Designing a minibinder against a cadherin domain-containing protein

The target was a cadherin domain-containing protein from a marine sediment metagenome.

Target sequence: MQDVIYKDPEAKLNYPVDFTDILDDADSTLTGEAAVATKTDGTSDASVIDTLSKSGLVLTVPLKGGADGEDYVIIIKATGNSSGLIGVVSLEMRVRVEEIGNF

Starting binder sequence: SVESIEFASEEEDVRAYRVTGEDGRRYLAQVADLDQSLRRPYFVQVVAYDEERRRFVDEPASGQVRELDEEALRRLVEELVEELQ

This is the structural model for those sequences.
Amino acid sequence: MQDVIYKDPEAKLNYPVDFTDILDDADSTLTGEAAVATKTDGTSDASVIDTLSKSGLVLTVPLKGGADGEDYVIIIKATGNSSGLIGVVSLEMRVRVEEIGNF
Amino acid sequence: SVESIEFASEEEDVRAYRVTGEDGRRYLAQVADLDQSLRRPYFVQVVAYDEERRRFVDEPASGQVRELDEEALRRLVEELVEELQ
Repeated sequence: MQDVIYKDPEAKLNYPVDFTDILDDADSTLTGEAAVATKTDGTSDASVIDTLSKSGLVLTVPLKGGADGEDYVIIIKATGNSSGLIGVVSLEMRVRVEEIGNF
Repeated sequence: SVESIEFASEEEDVRAYRVTGEDGRRYLAQVADLDQSLRRPYFVQVVAYDEERRRFVDEPASGQVRELDEEALRRLVEELVEELQ
């Protein structure tokens, strides 16, 4: 199941990924963490992802910017520090200007 | 089921391909490395694009391959595109 979010270009949204159930009980932190945003034409756009942060097995992916009307498929991955298992999570971000006012 | 697969980008060991189905539909295929000791260490995900709605649609389809050569990638992408049709 891929999660889908909507974000205004000017909004910043912290997206957390908890790798606990994906990785091994022996793991206590993450290594090799990365997030790659790919647009509908297949090109990557690093500008929509801010500096990753982590706490234990939770990786926080800060999302920013983006072009109105664009969709991004974001592959988020990290490695368990003891097991060496690699978890991969997919997120779809739809960037849309939020309607102003009464609707 | 697939007319063409064109490499588009690579970033942080994630490779993306533009896929055109024989149905005329566009798809995005993404490849990520898993633990290289696995029998099938390459994760592949395909998502369909709806031109009229201008968005990706439905859940992606995914699978794994042993090697990332052109023939193996094409076979898996064809299977995944069929799941989305």

All structures and effects on binding were computed, and none has been tested by experiment.

The first step changed the binder's leucine 34 to glycine, and the design ranked lower. This loop leucine had only grazed the target's Ile86 and Val88. With glycine, the binder settled in a different pose, bringing that position near target Met1 and Asp3, perhaps because the loop had become more flexible.

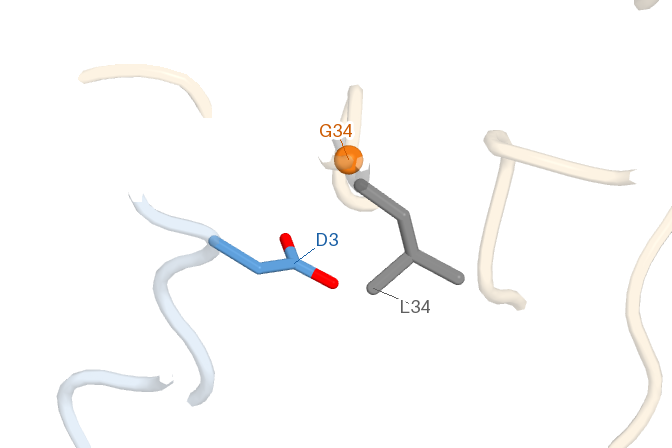
Leucine 34 to glycine, with the old binder laid onto the new pose, the old side chain gray, the new residue orange and target Asp3 blue. These views use one predicted model apiece and draw its polar contacts as dashes; the text follows the consensus of the predictions, so the two can differ.

Four swaps came next: glutamate 11 to phenylalanine, alanine 16 to leucine, glutamine 30 to histidine and alanine 32 to tryptophan. The result ranked far below the starting design. These strand positions had faced the target's Val36, Gly42, Thr38, Val73 and Ile75, and now the binder could not be placed reliably. The added bulk may have crowded a close fit, though no single swap could be blamed.

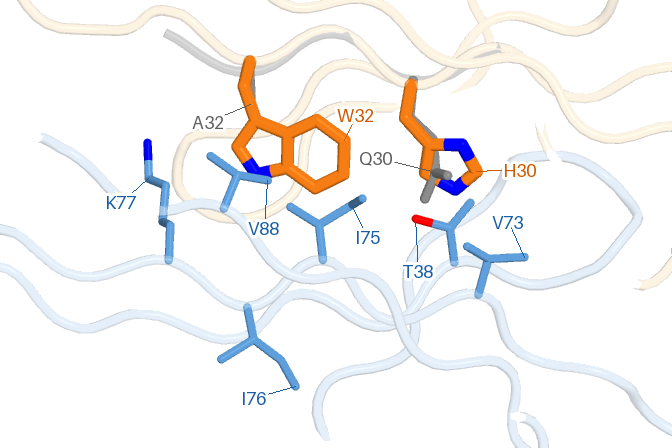
Glutamine 30 to histidine and alanine 32 to tryptophan, laid onto the earlier pose near target Thr38, Val73, Ile75 and Val88.

Changing aspartate 13 to glutamate left the ranking about the same. The longer loop side chain formed a salt bridge with target Lys77, which aspartate had scarcely reached. Water may have offset the value of that charge pair, and the starting design stayed.

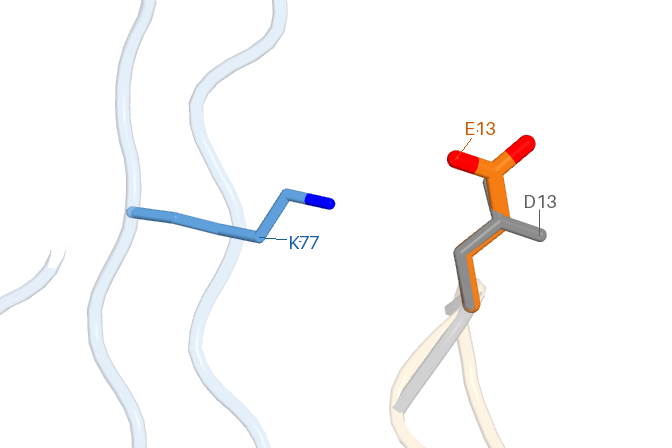
Aspartate 13 to glutamate, beside target Lys77.

Valine 47 to histidine was predicted to boost binding greatly. From the binder's fourth strand, valine had made no lasting contact, whereas histidine hydrogen-bonded to target Gln2 and rested against Val73. Its longer, polar side chain apparently spanned a gap. Elsewhere, binder Glu12, Leu34 and Asp58 gained contacts with target Lys77, Val88 and Arg94, respectively. This became the best design so far.

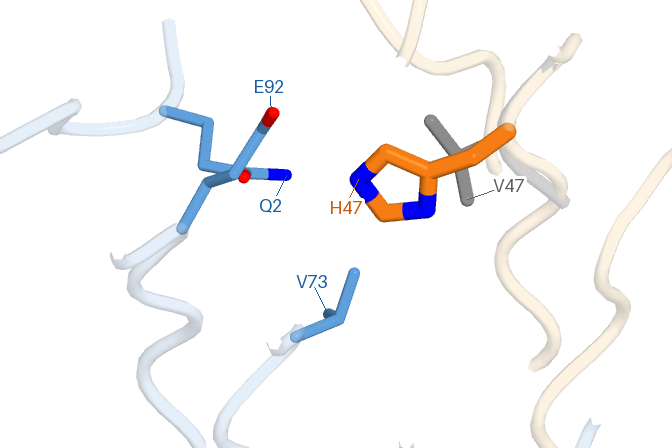
Valine 47 to histidine, with target Gln2, Val73 and Glu92.

On that background, valine 57 to leucine made no real difference to the ranking. Both versions of this fifth-strand residue merely brushed target Glu92, with leucine also skimming Arg94. The swap was set aside.

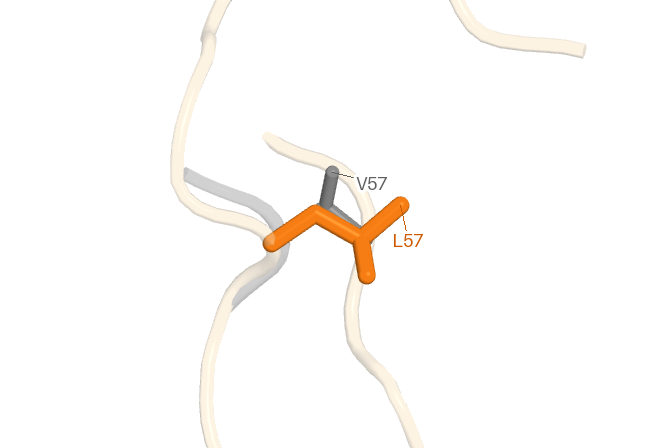
Valine 57 to leucine, with no target residue near enough to draw.

With serine 9 to leucine, the design ranked far lower. Serine, on the first strand, had hydrogen-bonded to the backbone of target Gly42 and nestled against Thr43. The variant had no dependable pose, probably because leucine lacks a hydroxyl and needs more room than this target loop allowed.

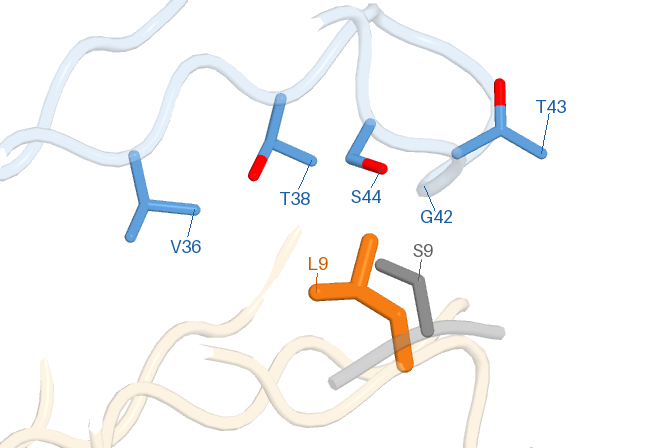
Serine 9 to leucine, near target Gly42, Thr43 and Ser44.

The next step paired valine 14 to glutamate with leucine 28 to histidine, and was predicted to diminish binding sharply. Binder Val14 had covered target Val36 and Ile75, while binder Leu28 had covered target Thr38 and Val73. No convincing complex emerged afterward. Charged or polar groups likely suited this largely hydrophobic patch poorly, although the two effects were not separated.

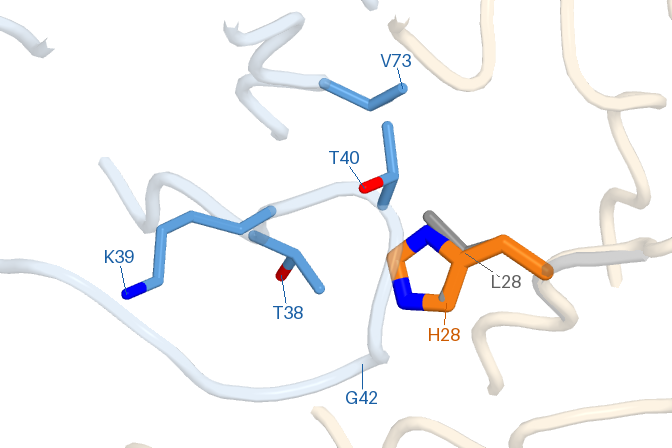
Leucine 28 to histidine, laid onto the earlier pose near target Thr38, Thr40 and Val73.

Then came leucine 38 to glutamine, arginine 39 to proline, valine 57 to leucine and leucine 76 to alanine, which together ranked higher. The binder's new loop Gln38 lightly touched target Leu85, and Leu57 again skimmed target Glu92 and Arg94. Loop position 39 and helix position 76 made no consistent contact before or after. The contacts did not explain the gain, and Leu57 alone had been neutral. All four swaps were carried forward.

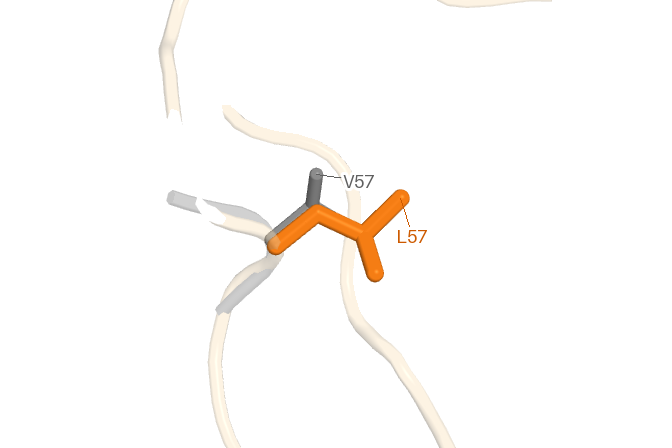
Valine 57 to leucine, without any target residue in drawing range.

Leucine 28 to threonine, combined with glutamine 38 back to leucine, ranked lower than the best design so far. Binder position 28 traded its packing against target Thr38 and Val73 for a hydrogen bond to the Thr40 backbone, and binder Gln30 lost its bond to target Thr38. The lost hydrophobic cover may have mattered, but the loop reversal, which gave up a faint touch on target Leu85, could also have contributed.

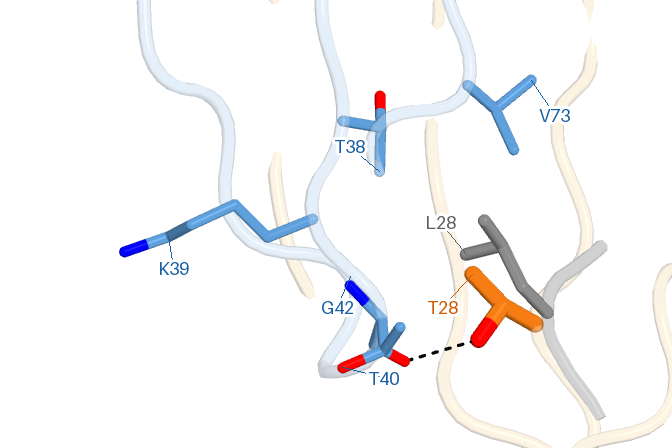
Leucine 28 to threonine, with target Thr38, Thr40 and Val73.

Glutamine 30 to valine and tyrosine 49 to leucine were jointly predicted to boost binding. On the third strand, Val30 replaced a hydrogen bond to target Thr38 with packing and kept contact with Ile75, a plausible match for these branched side chains. Leu49 lay against target Thr40, as tyrosine had. Binder Arg54 gained a salt bridge with target Glu70, while His47 lost its bond to target Gln2. Both swaps joined the best design so far.

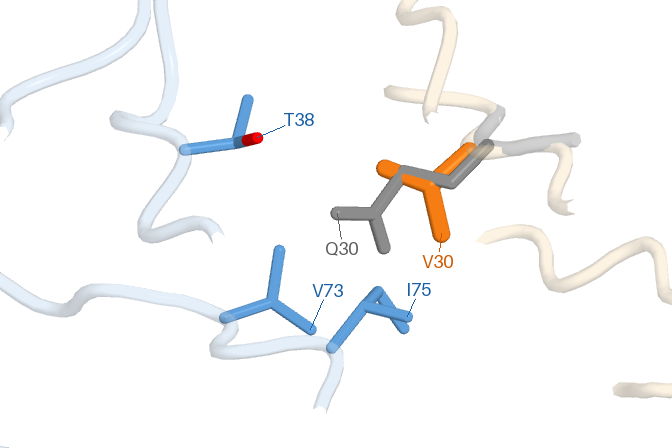
Glutamine 30 to valine, facing target Thr38, Val73 and Ile75.

After aspartate 35 to glutamine and arginine 54 to isoleucine, the design ranked lower. In the binder's loop, Gln35 gained a hydrogen bond to the backbone of target Gly84 and leaned on Ile86. Ile54, however, gave up arginine's salt bridge to target Glu70 and its backbone pairing with Asp71. Those fifth-strand losses probably outweighed the loop's gains, though neither swap was tried alone.

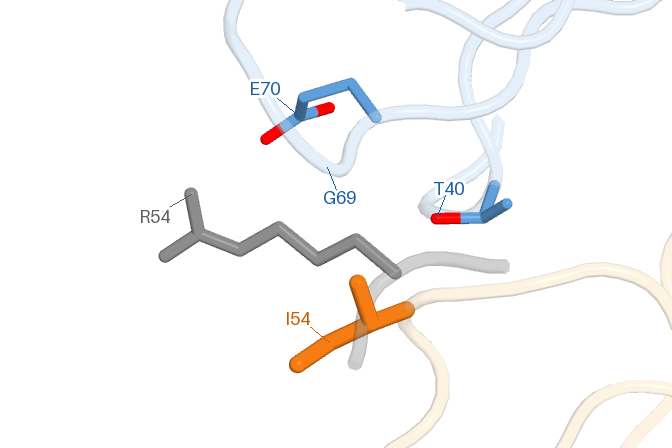
Arginine 54 to isoleucine, near target Thr40, Gly69 and Glu70.

Proline 60 to leucine was predicted to diminish binding. Both loop residues sat against target Gln2, but binder Gln45 lost its hydrogen bond there, and binder Val30 and Arg54 lost some packing. Proline's rigidity may have helped hold the interface in register.

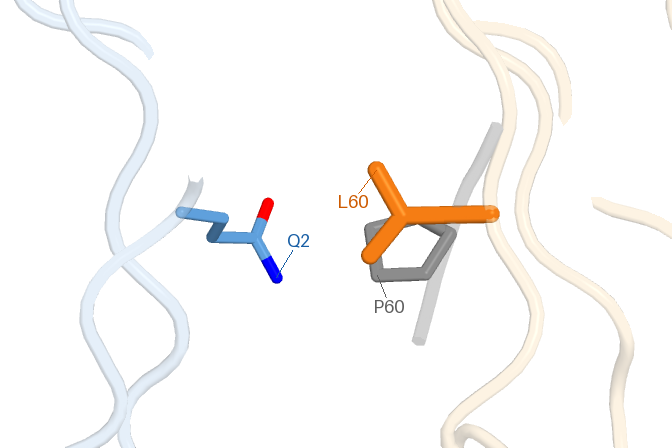
Proline 60 to leucine, beside target Gln2.

Returning leucine 49 to tyrosine left the design ranked about level. Either side chain rested on target Thr40, while contacts elsewhere came and went, including the loss of binder Arg54's salt bridge. Leu49 stayed, but the comparison pointed to Val30 as the source of that earlier pair's gain.

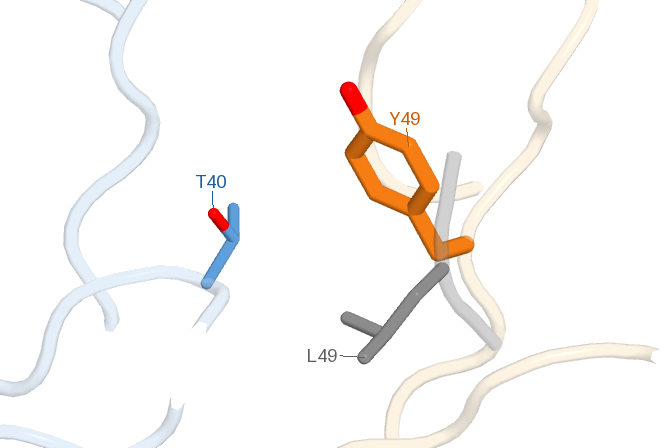
Leucine 49 to tyrosine, beside target Thr40.

Another step combined leucine 28 to tryptophan with glutamate 59 to glutamine, and ranked far lower. Tryptophan reached target Val73 as well as Thr38, but binder Val30 came away from Thr38, and binder Arg54 lost its backbone pairing with target Asp71. Loop position 59 had no stable contact in either form, so wedging by the large ring seemed the likelier, though unproven, cause.

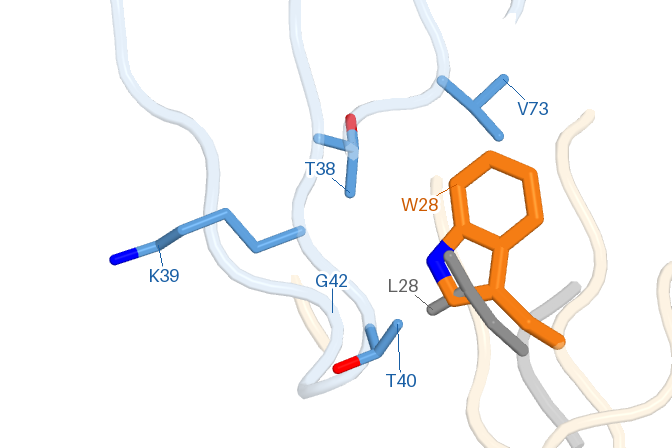
Leucine 28 to tryptophan, among target Thr38, Thr40, Gly42 and Val73.

Histidine 47 to alanine with phenylalanine 56 to tyrosine was predicted to diminish binding. Alanine lost histidine's contact with target Val73. Tyrosine kept phenylalanine's contacts and added hydrogen bonds to the backbone of target Thr38 and Lys39. Given the earlier gain from His47, its removal was the natural suspect, but tyrosine's own effect remained unknown.

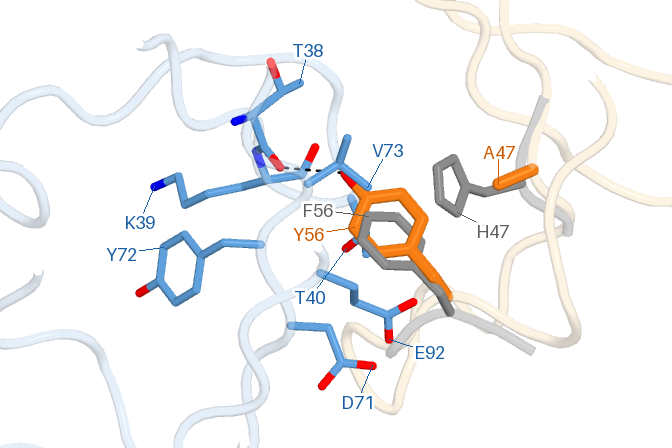
Histidine 47 to alanine and phenylalanine 56 to tyrosine, with target Thr38, Lys39, Asp71 and Val73.

Glutamate 12 to isoleucine, together with arginine 55 to aspartate, ranked lower. In its loop, Ile12 still lay against target Ala34 and Val36, but the position's backbone hydrogen bond to target Lys77 was gone. On the fifth strand, Asp55 turned a like-charge encounter with target Arg96 into a salt bridge, yet it put a negative charge beside target Asp71 and dropped arginine's bond to the target's Gly69 backbone. Binder Arg54 also lost its salt bridge with target Glu70. One repulsion may simply have been traded for another, though the two swaps' effects could not be told apart.

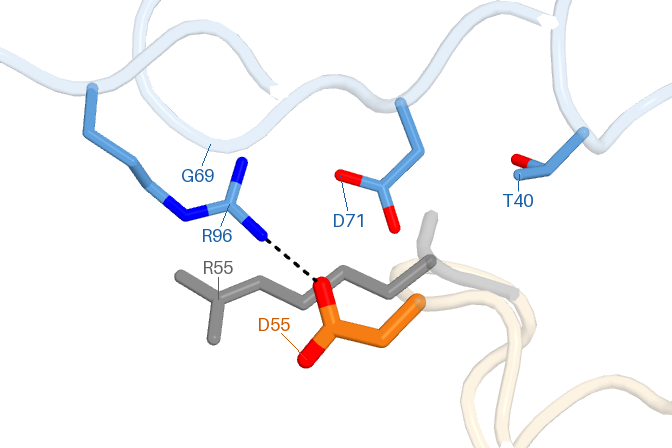
Arginine 55 to aspartate, near target Gly69, Asp71 and Arg96.

Swapping phenylalanine 56 to lysine gave a design that ranked lower. From the fifth strand, phenylalanine had fitted among target Thr40, Asp71, Tyr72, Val73 and Glu92, with a backbone hydrogen bond to Asp71. Lysine held none of these contacts. Despite the nearby acids, the site appeared to prefer a broad ring to a flexible positive charge.

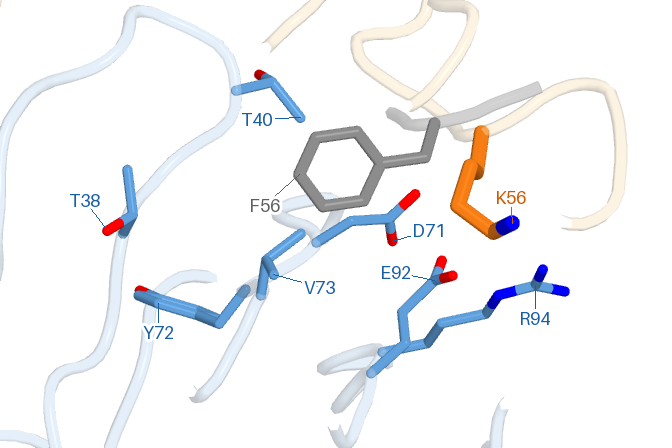
Phenylalanine 56 to lysine, with target Thr40, Asp71, Tyr72, Val73 and Glu92.

The best design overall was the one completed by glutamine 30 to valine and tyrosine 49 to leucine. It also carried Gln38, Pro39, His47, Leu57 and Ala76 from earlier steps. It ranked far higher than the starting design, and its interface was predicted with confidence.

Final binder sequence: SVESIEFASEEEDVRAYRVTGEDGRRYLAVVADLDQSQPRPYFVQVHALDEERRRFLDEPASGQVRELDEEALRRAVEELVEELQ

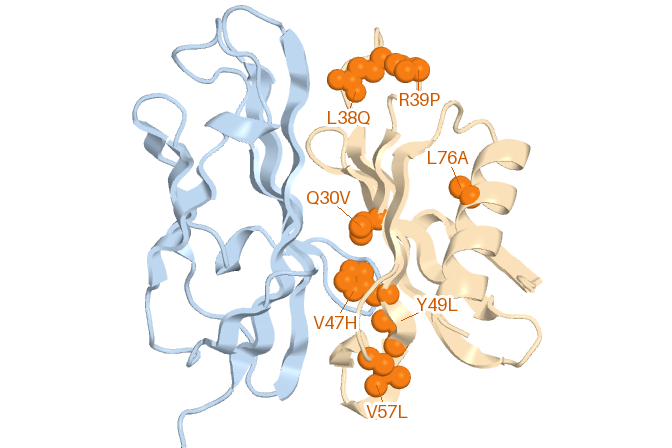
The whole final complex, with the target pale blue, the binder pale orange and the side chains that differ from the start as orange spheres.

Taken together, the predictions favored a binder whose strands laid medium-sized hydrophobic side chains, such as Val14, Leu28 and Val30, over the target's Val36, Thr38 and Ile75. They also favored a small hydrogen-bonding residue at binder position 9 beside target Gly42, a histidine at position 47 to reach target Val73, and an aromatic ring at position 56 among target Thr40, Tyr72 and Val73. Around this core, the higher-ranked designs kept binder Leu34 and Pro60, along with Arg54 and Arg55 near the target's acidic Glu70 and Asp71, although each arginine was changed only alongside another swap.

The predictions disfavored bulk at binder position 9 and lysine at position 56. On the less certain evidence of combined swaps, they also argued against large rings or charges in the closely fitted middle of the binder's sheet. An added hydrogen bond or salt bridge did not guarantee a higher ranking, especially when existing packing or backbone contacts were given up for it.